User: The target is an archaeal GNAT family N-acetyltransferase.

Target sequence: MVVRRSRMAKPGEDLPAGYFATRYQTLRQPLGFPAGAEHIADDGQALHAWVGVDGEVVAVGRAHLIPPDEDGSAADHAGADAATCPAFAPLNGADDFPTPDELRPAFQIRQMGTLEKWRRQGCARDILELLETGARTQWGCASGWLQARLPAITFYERMGWTAFGPTYEVEGIGPHVSMYKLCR

Starting minibinder: MPTVQDLINDEELLESWAERVLSARLKRLLMESFREFRRKVGGGGRVSEELSIAFMSDFLEKYYF

The predicted pose of the binder on its target:
């Protein structure tokens, strides 16, 4: 019998030994990045979720609170055509799109990765559910934001996320689209 | 494969890695940021693993994820 567990840590809580190794293997190593590049400066302030199978971390993800005093303009690393976090930036021509005030507080999903052997088995779904619930309970978030690689759009749509704005290139990684979800 | 600390402590190795992995634009931005970082840290010994990771994390945050 395979023992599978889906777990989340609050900001600053200890993570299992394999958490960062799985982040590296899924998100950094394939791009040619060196060991050590899996660490992110604000990991200590983020929520982290993972799936463990018989003591091995096989999938990971994180969520962080989008700083309430940022307007989103500084985070546009994908260039002028990228849609930024909708909590900060207007979306032209979308009368039914929530206003920035309706979207705050907001969280961002980052660093979703599943080991190849474990893909398509509900790992990412479990992680995303934990992070969405955690962001609501931890920070009172009204909405979430993420940048999805195009192949992942259908997954996020099934989880209740909505794509918005143009497709844009993330240099060295590929085409992406922004997505949001209201936490209500 | 070299570590982040190995790259930050060997400019030629860092530049060679960046040439293989990054666009020409990102390589230029990385090398400019790196030289400023090394100027601020000063001459002496090997840059620690923590400082090396902090430098790389800051660069990736600005331009990747």
């Amino acid at each position: 019998m395979v023992v599978r567990r889906s777990r989340m840590a609050k900001p600053g809580e200890d993570l299992p030994a394999g958490y960062f190794a799985t982040r590296y293997q899924t998100l950094r190593q394939p791009l040619g990045f060196p060991a050590g590049a899996e660490h992110i400066a604000d990991d200590g302030q983020a929520l982290h979720a993972w799936v463990g199978v018989d003591g091995e971390v096989v999938a990971v993800g994180r969520a962080h609170l989008i700083p309430p005093d940022e307007d989103g303009s500084a985070a546009d690393h994908a260039g002028a055509d990228a849609a930024t976090c909708p909590a900060f930036a207007p979306l032209n021509g979308a009368d039914d799109f929530p206003t920035p005030d309706e979207l705050r507080p907001a969280f961002q999903i980052r660093q979703m990765g599943t080991l190849e052997k474990w893909r398509r088995q509900g790992c990412a779904r479990d992680i995303l559910e934990l992070l969405e619930t955690g962001a609501r309970t931890q920070w009172g978030c009204a909405s979430g934001w993420l940048q999805a690689r195009l192949p992942a759009i259908t997954f996020y749509e099934r989880m209740g996320w909505t794509a918005f704005g143009p497709t844009y290139e993330v240099e060295g990684i590929g085409p992406h689209v922004s997505m949001y979800k209201l936490c209500r | 494969m070299p570590t982040v600390q190995d790259l930050i402590n060997d400019e030629e190795l860092l530049e060679s890695w960046a040439e293989r992995v990054l666009s020409a634009r990102l390589k230029r931005l990385l090398m400019e940021s790196f030289r400023e970082f090394r100027r601020k840290v000063g001459g002496g010994g090997r840059v620690s693993e923590e400082l090396s990771i902090a430098f790389m994390s800051d660069f990736l945050e600005k331009y990747y994820f």

Advisor: All structures and outcomes here are computed predictions about the interface, not measurements.

User: What does changing the binder's leucine 26 to lysine do?

Advisor: Predicted affinity stays about level, so the starting design remains the baseline. In the third helix, Lys26 rests against target Glu171 as leucine does and adds a salt bridge. That may gain little because binder Arg25 already pairs with this glutamate.

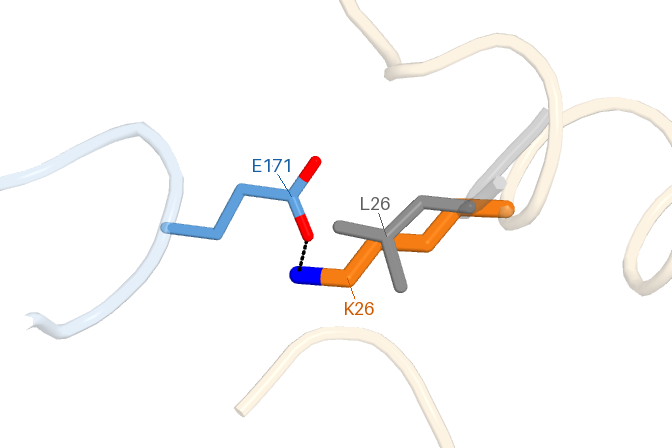
Leucine 26 to lysine beside target Glu171, with the old side chain gray, the new one orange and target residues blue. Throughout, dashed lines are the polar contacts of just the one model drawn; the text follows the consensus of the predictions, so the two can differ.

User: And tyrosine 63 to aspartate?

Advisor: The modelled interface is essentially unchanged, and the baseline stands. Neither residue at this fourth-helix position keeps a lasting contact with the target, which probably explains the tolerance.

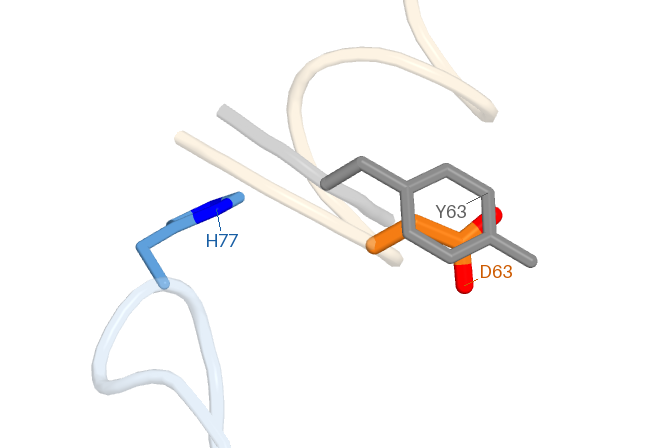
Tyrosine 63 to aspartate, with target His77.

User: What about phenylalanine 65 to proline, at the C-terminus?

Advisor: The modelled interaction gets stronger, and this mutant becomes the baseline. Phenylalanine lies against target Val170, Ile173 and His176, its backbone hydrogen bonding to Arg28 and Arg110. Proline keeps Val170, meets His77 and makes a backbone hydrogen bond to Gln111, while the backbone of binder Tyr64 takes over the bond to Arg110. The compact, rigid ring may seat the tail better.

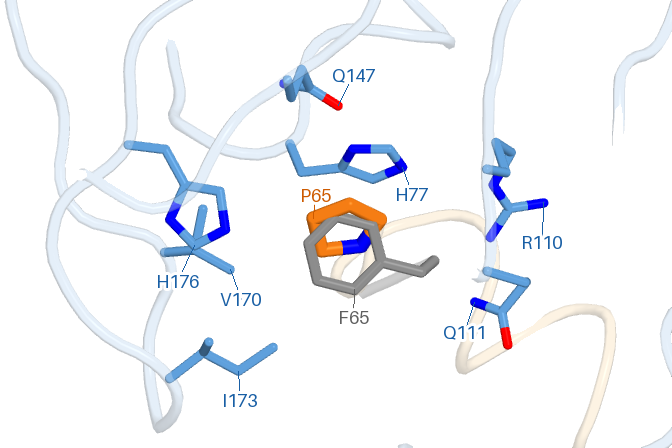
Phenylalanine 65 to proline, among target His77, Arg110, Gln111, Val170, Ile173 and His176.

User: How does glutamate 61 to methionine compare?

Advisor: Predicted binding hardly shifts, so glutamate stays. In the fourth helix, it forms a salt bridge with target Arg110 and a backbone hydrogen bond to His77. Methionine gives up both and leans on target Ile40, so nonpolar packing seems to compensate.

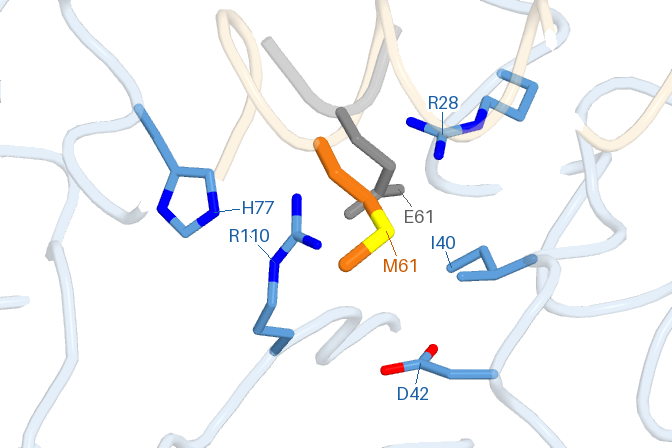
Glutamate 61 to methionine, with target Ile40, His77 and Arg110.

User: Suppose we change proline 65 to aspartate?

Advisor: Predicted affinity is much lower, and proline is kept. Aspartate forms a salt bridge with target Arg28 and a hydrogen bond to Gln111, but the packing against His77 and Val170 disappears, as does binder Tyr64's bond to Arg110. The charge pair apparently cannot make up for a well-seated ring.

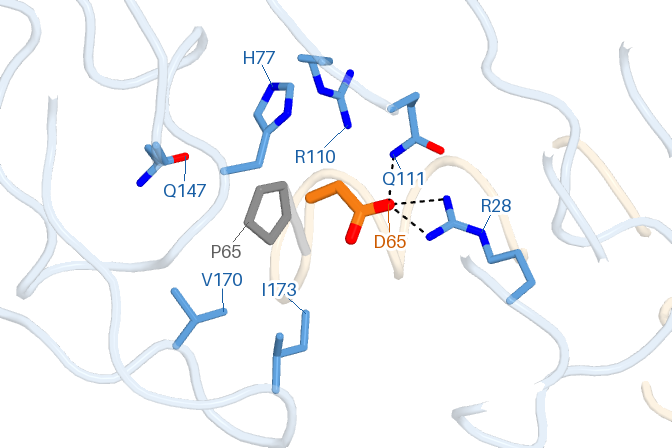
Proline 65 to aspartate, with target Arg28, His77, Gln111 and Val170.

User: What happens with arginine 25 to isoleucine, leucine 26 to phenylalanine and isoleucine 53 to phenylalanine together?

Advisor: The modelled interface deteriorates sharply, with no reliable placement of the binder, so none is adopted. In the baseline, Arg25 and Leu26 meet target Glu171, while Ile53 in the fourth helix fits against target Gly36 and His39. Losing arginine's salt bridge or adding aromatic bulk could hurt, but the effects cannot be separated.

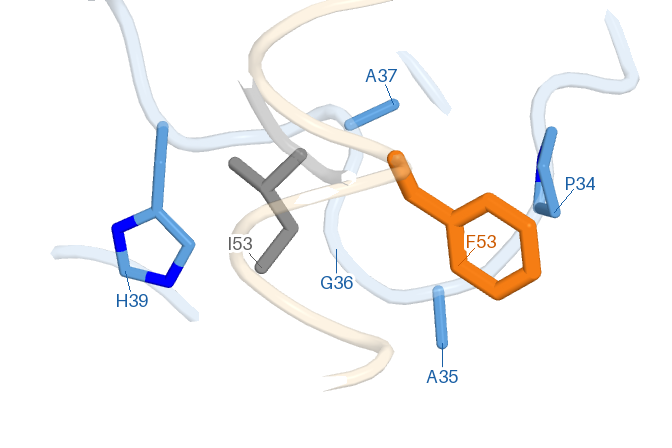
Isoleucine 53 to phenylalanine, near target Gly36 and His39.

User: And proline 2 to isoleucine?

Advisor: This replacement is predicted to strengthen binding and joins the baseline. In the N-terminal loop, proline only grazes target Pro34 and Ala35. Isoleucine nestles against Pro34 and forms a backbone-to-backbone hydrogen bond with Ala35, which binder Met1 now also touches. Unlike proline, isoleucine has an amide hydrogen to donate, which plausibly helps.

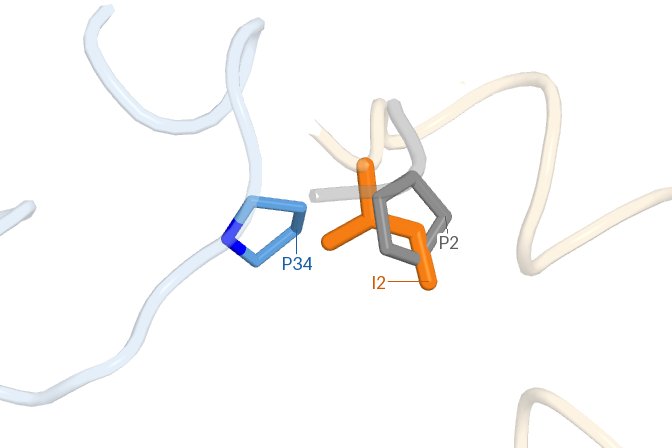
Proline 2 to isoleucine, beside target Pro34.

User: What about isoleucine 53 to arginine, serine 57 to glycine and proline 65 to arginine?

Advisor: The modelled interaction gets far weaker, so the baseline holds. Arg53 hydrogen bonds to target His39 but loses Gly36. In the same helix, glycine lacks the hydroxyl through which Ser57 bonds to the backbone of target His39 and Ala41. Arg65 leaves target Val170 and, despite backbone bonds to Arg110 and Gln111, brings positive charge close to Arg110. Any of these could contribute.

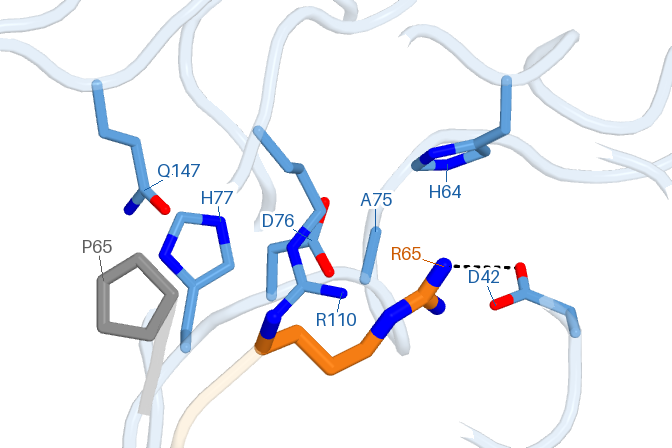
Proline 65 to arginine, with target Asp42, His77 and Arg110.

User: How about leucine 26 to lysine, leucine 29 to lysine and tyrosine 63 to phenylalanine?

Advisor: Predicted affinity is higher, and all three enter the baseline. Lys26 again adds a salt bridge to target Glu171, though alone it made no clear difference earlier. Position 29, in the same helix, has no stable target contact either way, and both rings at 63 only brush target His77 and Val170. Binder Ser57 even loses its bond to target His39. These contacts do not explain the gain or single out a replacement.

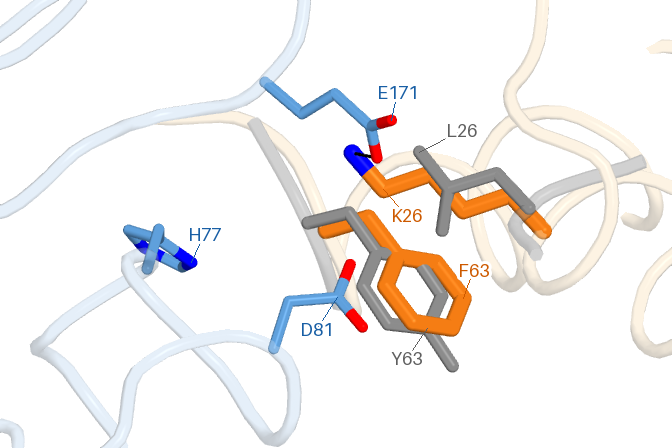
Tyrosine 63 to phenylalanine and leucine 26 to lysine, with target His77, Asp81 and Glu171.

User: What does valine 21 to histidine do?

Advisor: It is predicted to weaken binding, so valine stays. From the second helix, valine covers target Gly32 and Phe33. Histidine keeps Gly32 and hydrogen bonds to the backbone of Leu31, but loses Phe33, and binder Ile2 slips off target Pro34. Nonpolar contact seems worth more here than the added bond.

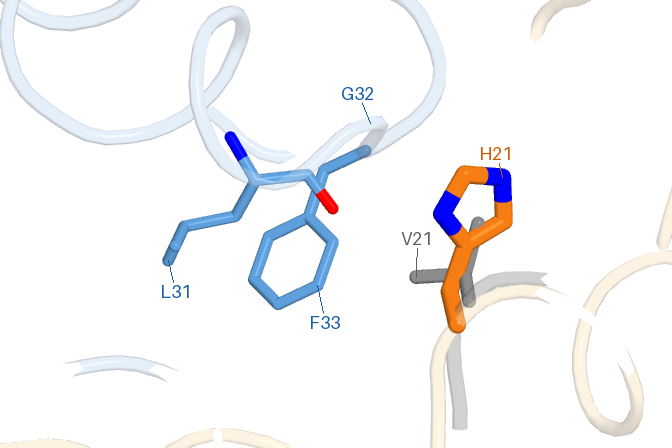
Valine 21 to histidine, with target Leu31, Gly32 and Phe33.

User: And serine 23 to glycine, serine 57 to leucine and tyrosine 64 to histidine?

Advisor: Predicted affinity is far lower, and the baseline is retained. In the loop before the third helix, Gly23 loses serine's hydrogen bond to target Glu171. Leu57 touches target His39 but cannot replace the bond to Ala41. His64 gives up tyrosine's packing against target Phe33 and Ile173, and binder Ile53 loses its contacts too. No single loss can be blamed.

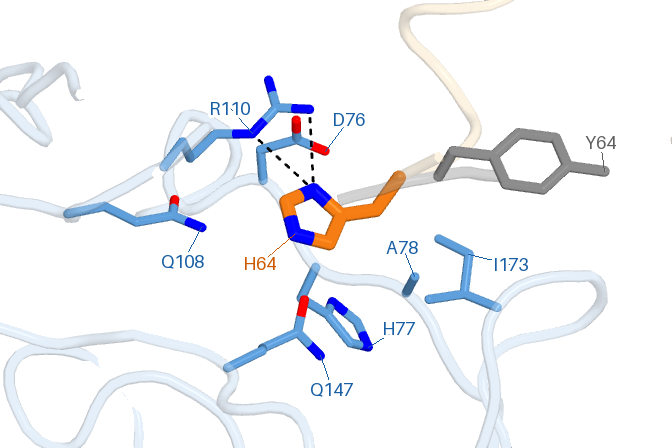
Tyrosine 64 to histidine, with target His77, Arg110 and Ile173.

User: What about arginine 25 to leucine?

Advisor: The modelled interface deteriorates severely, leaving the binder's position uncertain, so arginine remains. It has no persistent target contact in this baseline, so lost contacts offer no explanation. Perhaps a hydrophobic side chain here disturbs the binder's fold or docking, which would also fit the mutant containing Ile25.

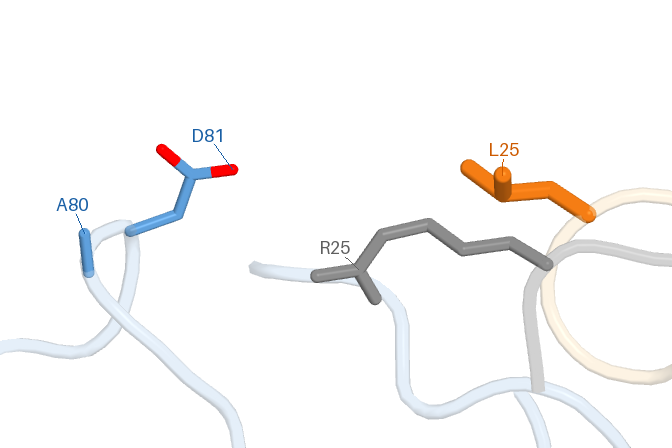
Arginine 25 to leucine, with target Ala80 and Asp81.

User: And leucine 60 to methionine?

Advisor: The modelled interaction gets weaker, and leucine is kept. Both reach target Phe33 from the fourth helix. Methionine also touches target Arg28, but binder Ile2 loses target Pro34. The longer, more flexible chain may shift the binder's seating.

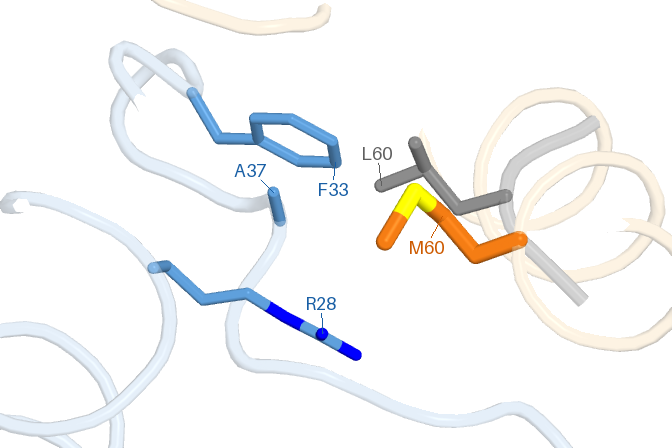
Leucine 60 to methionine, with target Arg28, Phe33 and Ala37.

User: What if arginine 25 to aspartate and isoleucine 53 to leucine accompany leucine 60 to methionine?

Advisor: Predicted affinity is lower, leaving the baseline in place. Asp25, like arginine, makes no lasting target contact. Leu53 keeps target Gly36 but loses His39, Met60 adds Arg28 and Ala37 to its Phe33 contact, and binder Met1 leaves target Tyr24. Met60 is unfavorable alone, so the others' roles are unclear. The binder still docks, hinting that position 25 tolerates either charge better than a hydrophobic residue.

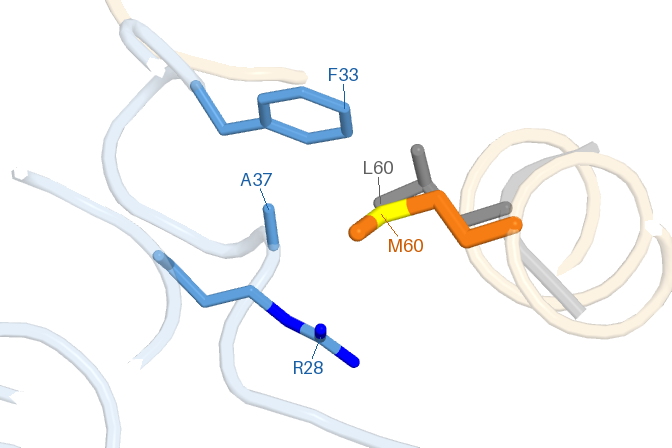
Leucine 60 to methionine in the combined mutant, with target Arg28, Phe33 and Ala37.

User: How about leucine 7 to glutamine, serine 57 to asparagine and glutamate 61 to threonine?

Advisor: This mutant is predicted to weaken binding greatly and is not adopted. No dependable bound arrangement emerges, so its contacts are unknown. In the baseline, Leu7 in the first helix rests on target Pro34, Ser57 bonds to the Ala41 backbone, and Glu61 pairs with Arg110. Position 61 tolerated methionine, which casts some suspicion on the other replacements without isolating either.

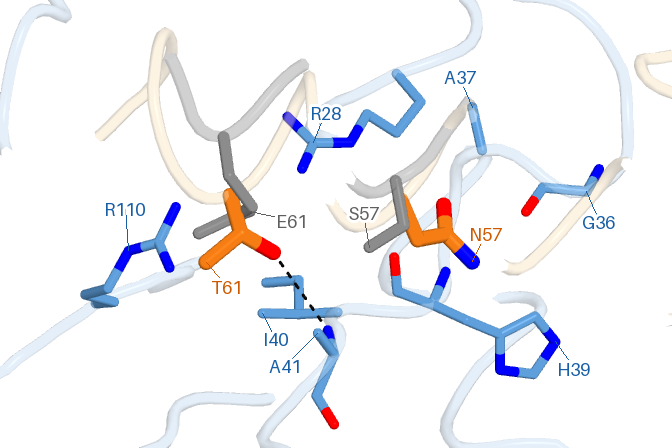
Serine 57 to asparagine and glutamate 61 to threonine, with target His39, Ala41 and Arg110.

User: Which design is best overall, and what does this target want?

Advisor: The best carries proline 2 to isoleucine, leucine 26 to lysine, leucine 29 to lysine, tyrosine 63 to phenylalanine and phenylalanine 65 to proline. Its modelled interface is confidently predicted and greatly improved over the start.

Its sequence: MITVQDLINDEELLESWAERVLSARKKRKLMESFREFRRKVGGGGRVSEELSIAFMSDFLEKFYP

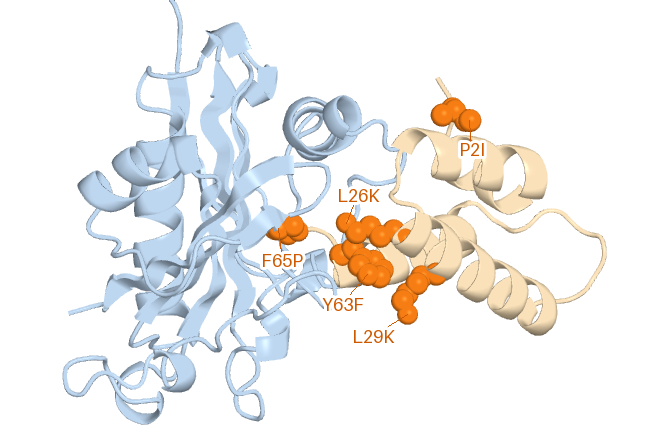
The whole final complex, with the target pale blue, the binder pale orange and side chains that differ from the start as orange spheres.

The predictions favor nonpolar coverage of the target loop from Gly32 to Ala37 by binder Ile2, Val4, Leu7, Trp17, Val21, Ile53, Leu60 and Tyr64. Backbone hydrogen bonds from Ile2 and Val4 to target Ala35 secure the N-terminus, while Pro65's compact ring suits target His77 and Val170 at the other end.

Among the binder's polar contacts, they favor Ser23 and Lys26 beside target Glu171 and a small hydroxyl at 57 for the target backbone, although the serines change only in combinations and Lys26 alone is neutral. Position 61 accepts glutamate or methionine, and 63 appears permissive.

They disfavor charged side chains at binder position 65, hydrophobic ones at 25, histidine at 21 and methionine at 60. Against this target, a new salt bridge or hydrogen bond does not appear to repay the loss of close nonpolar packing.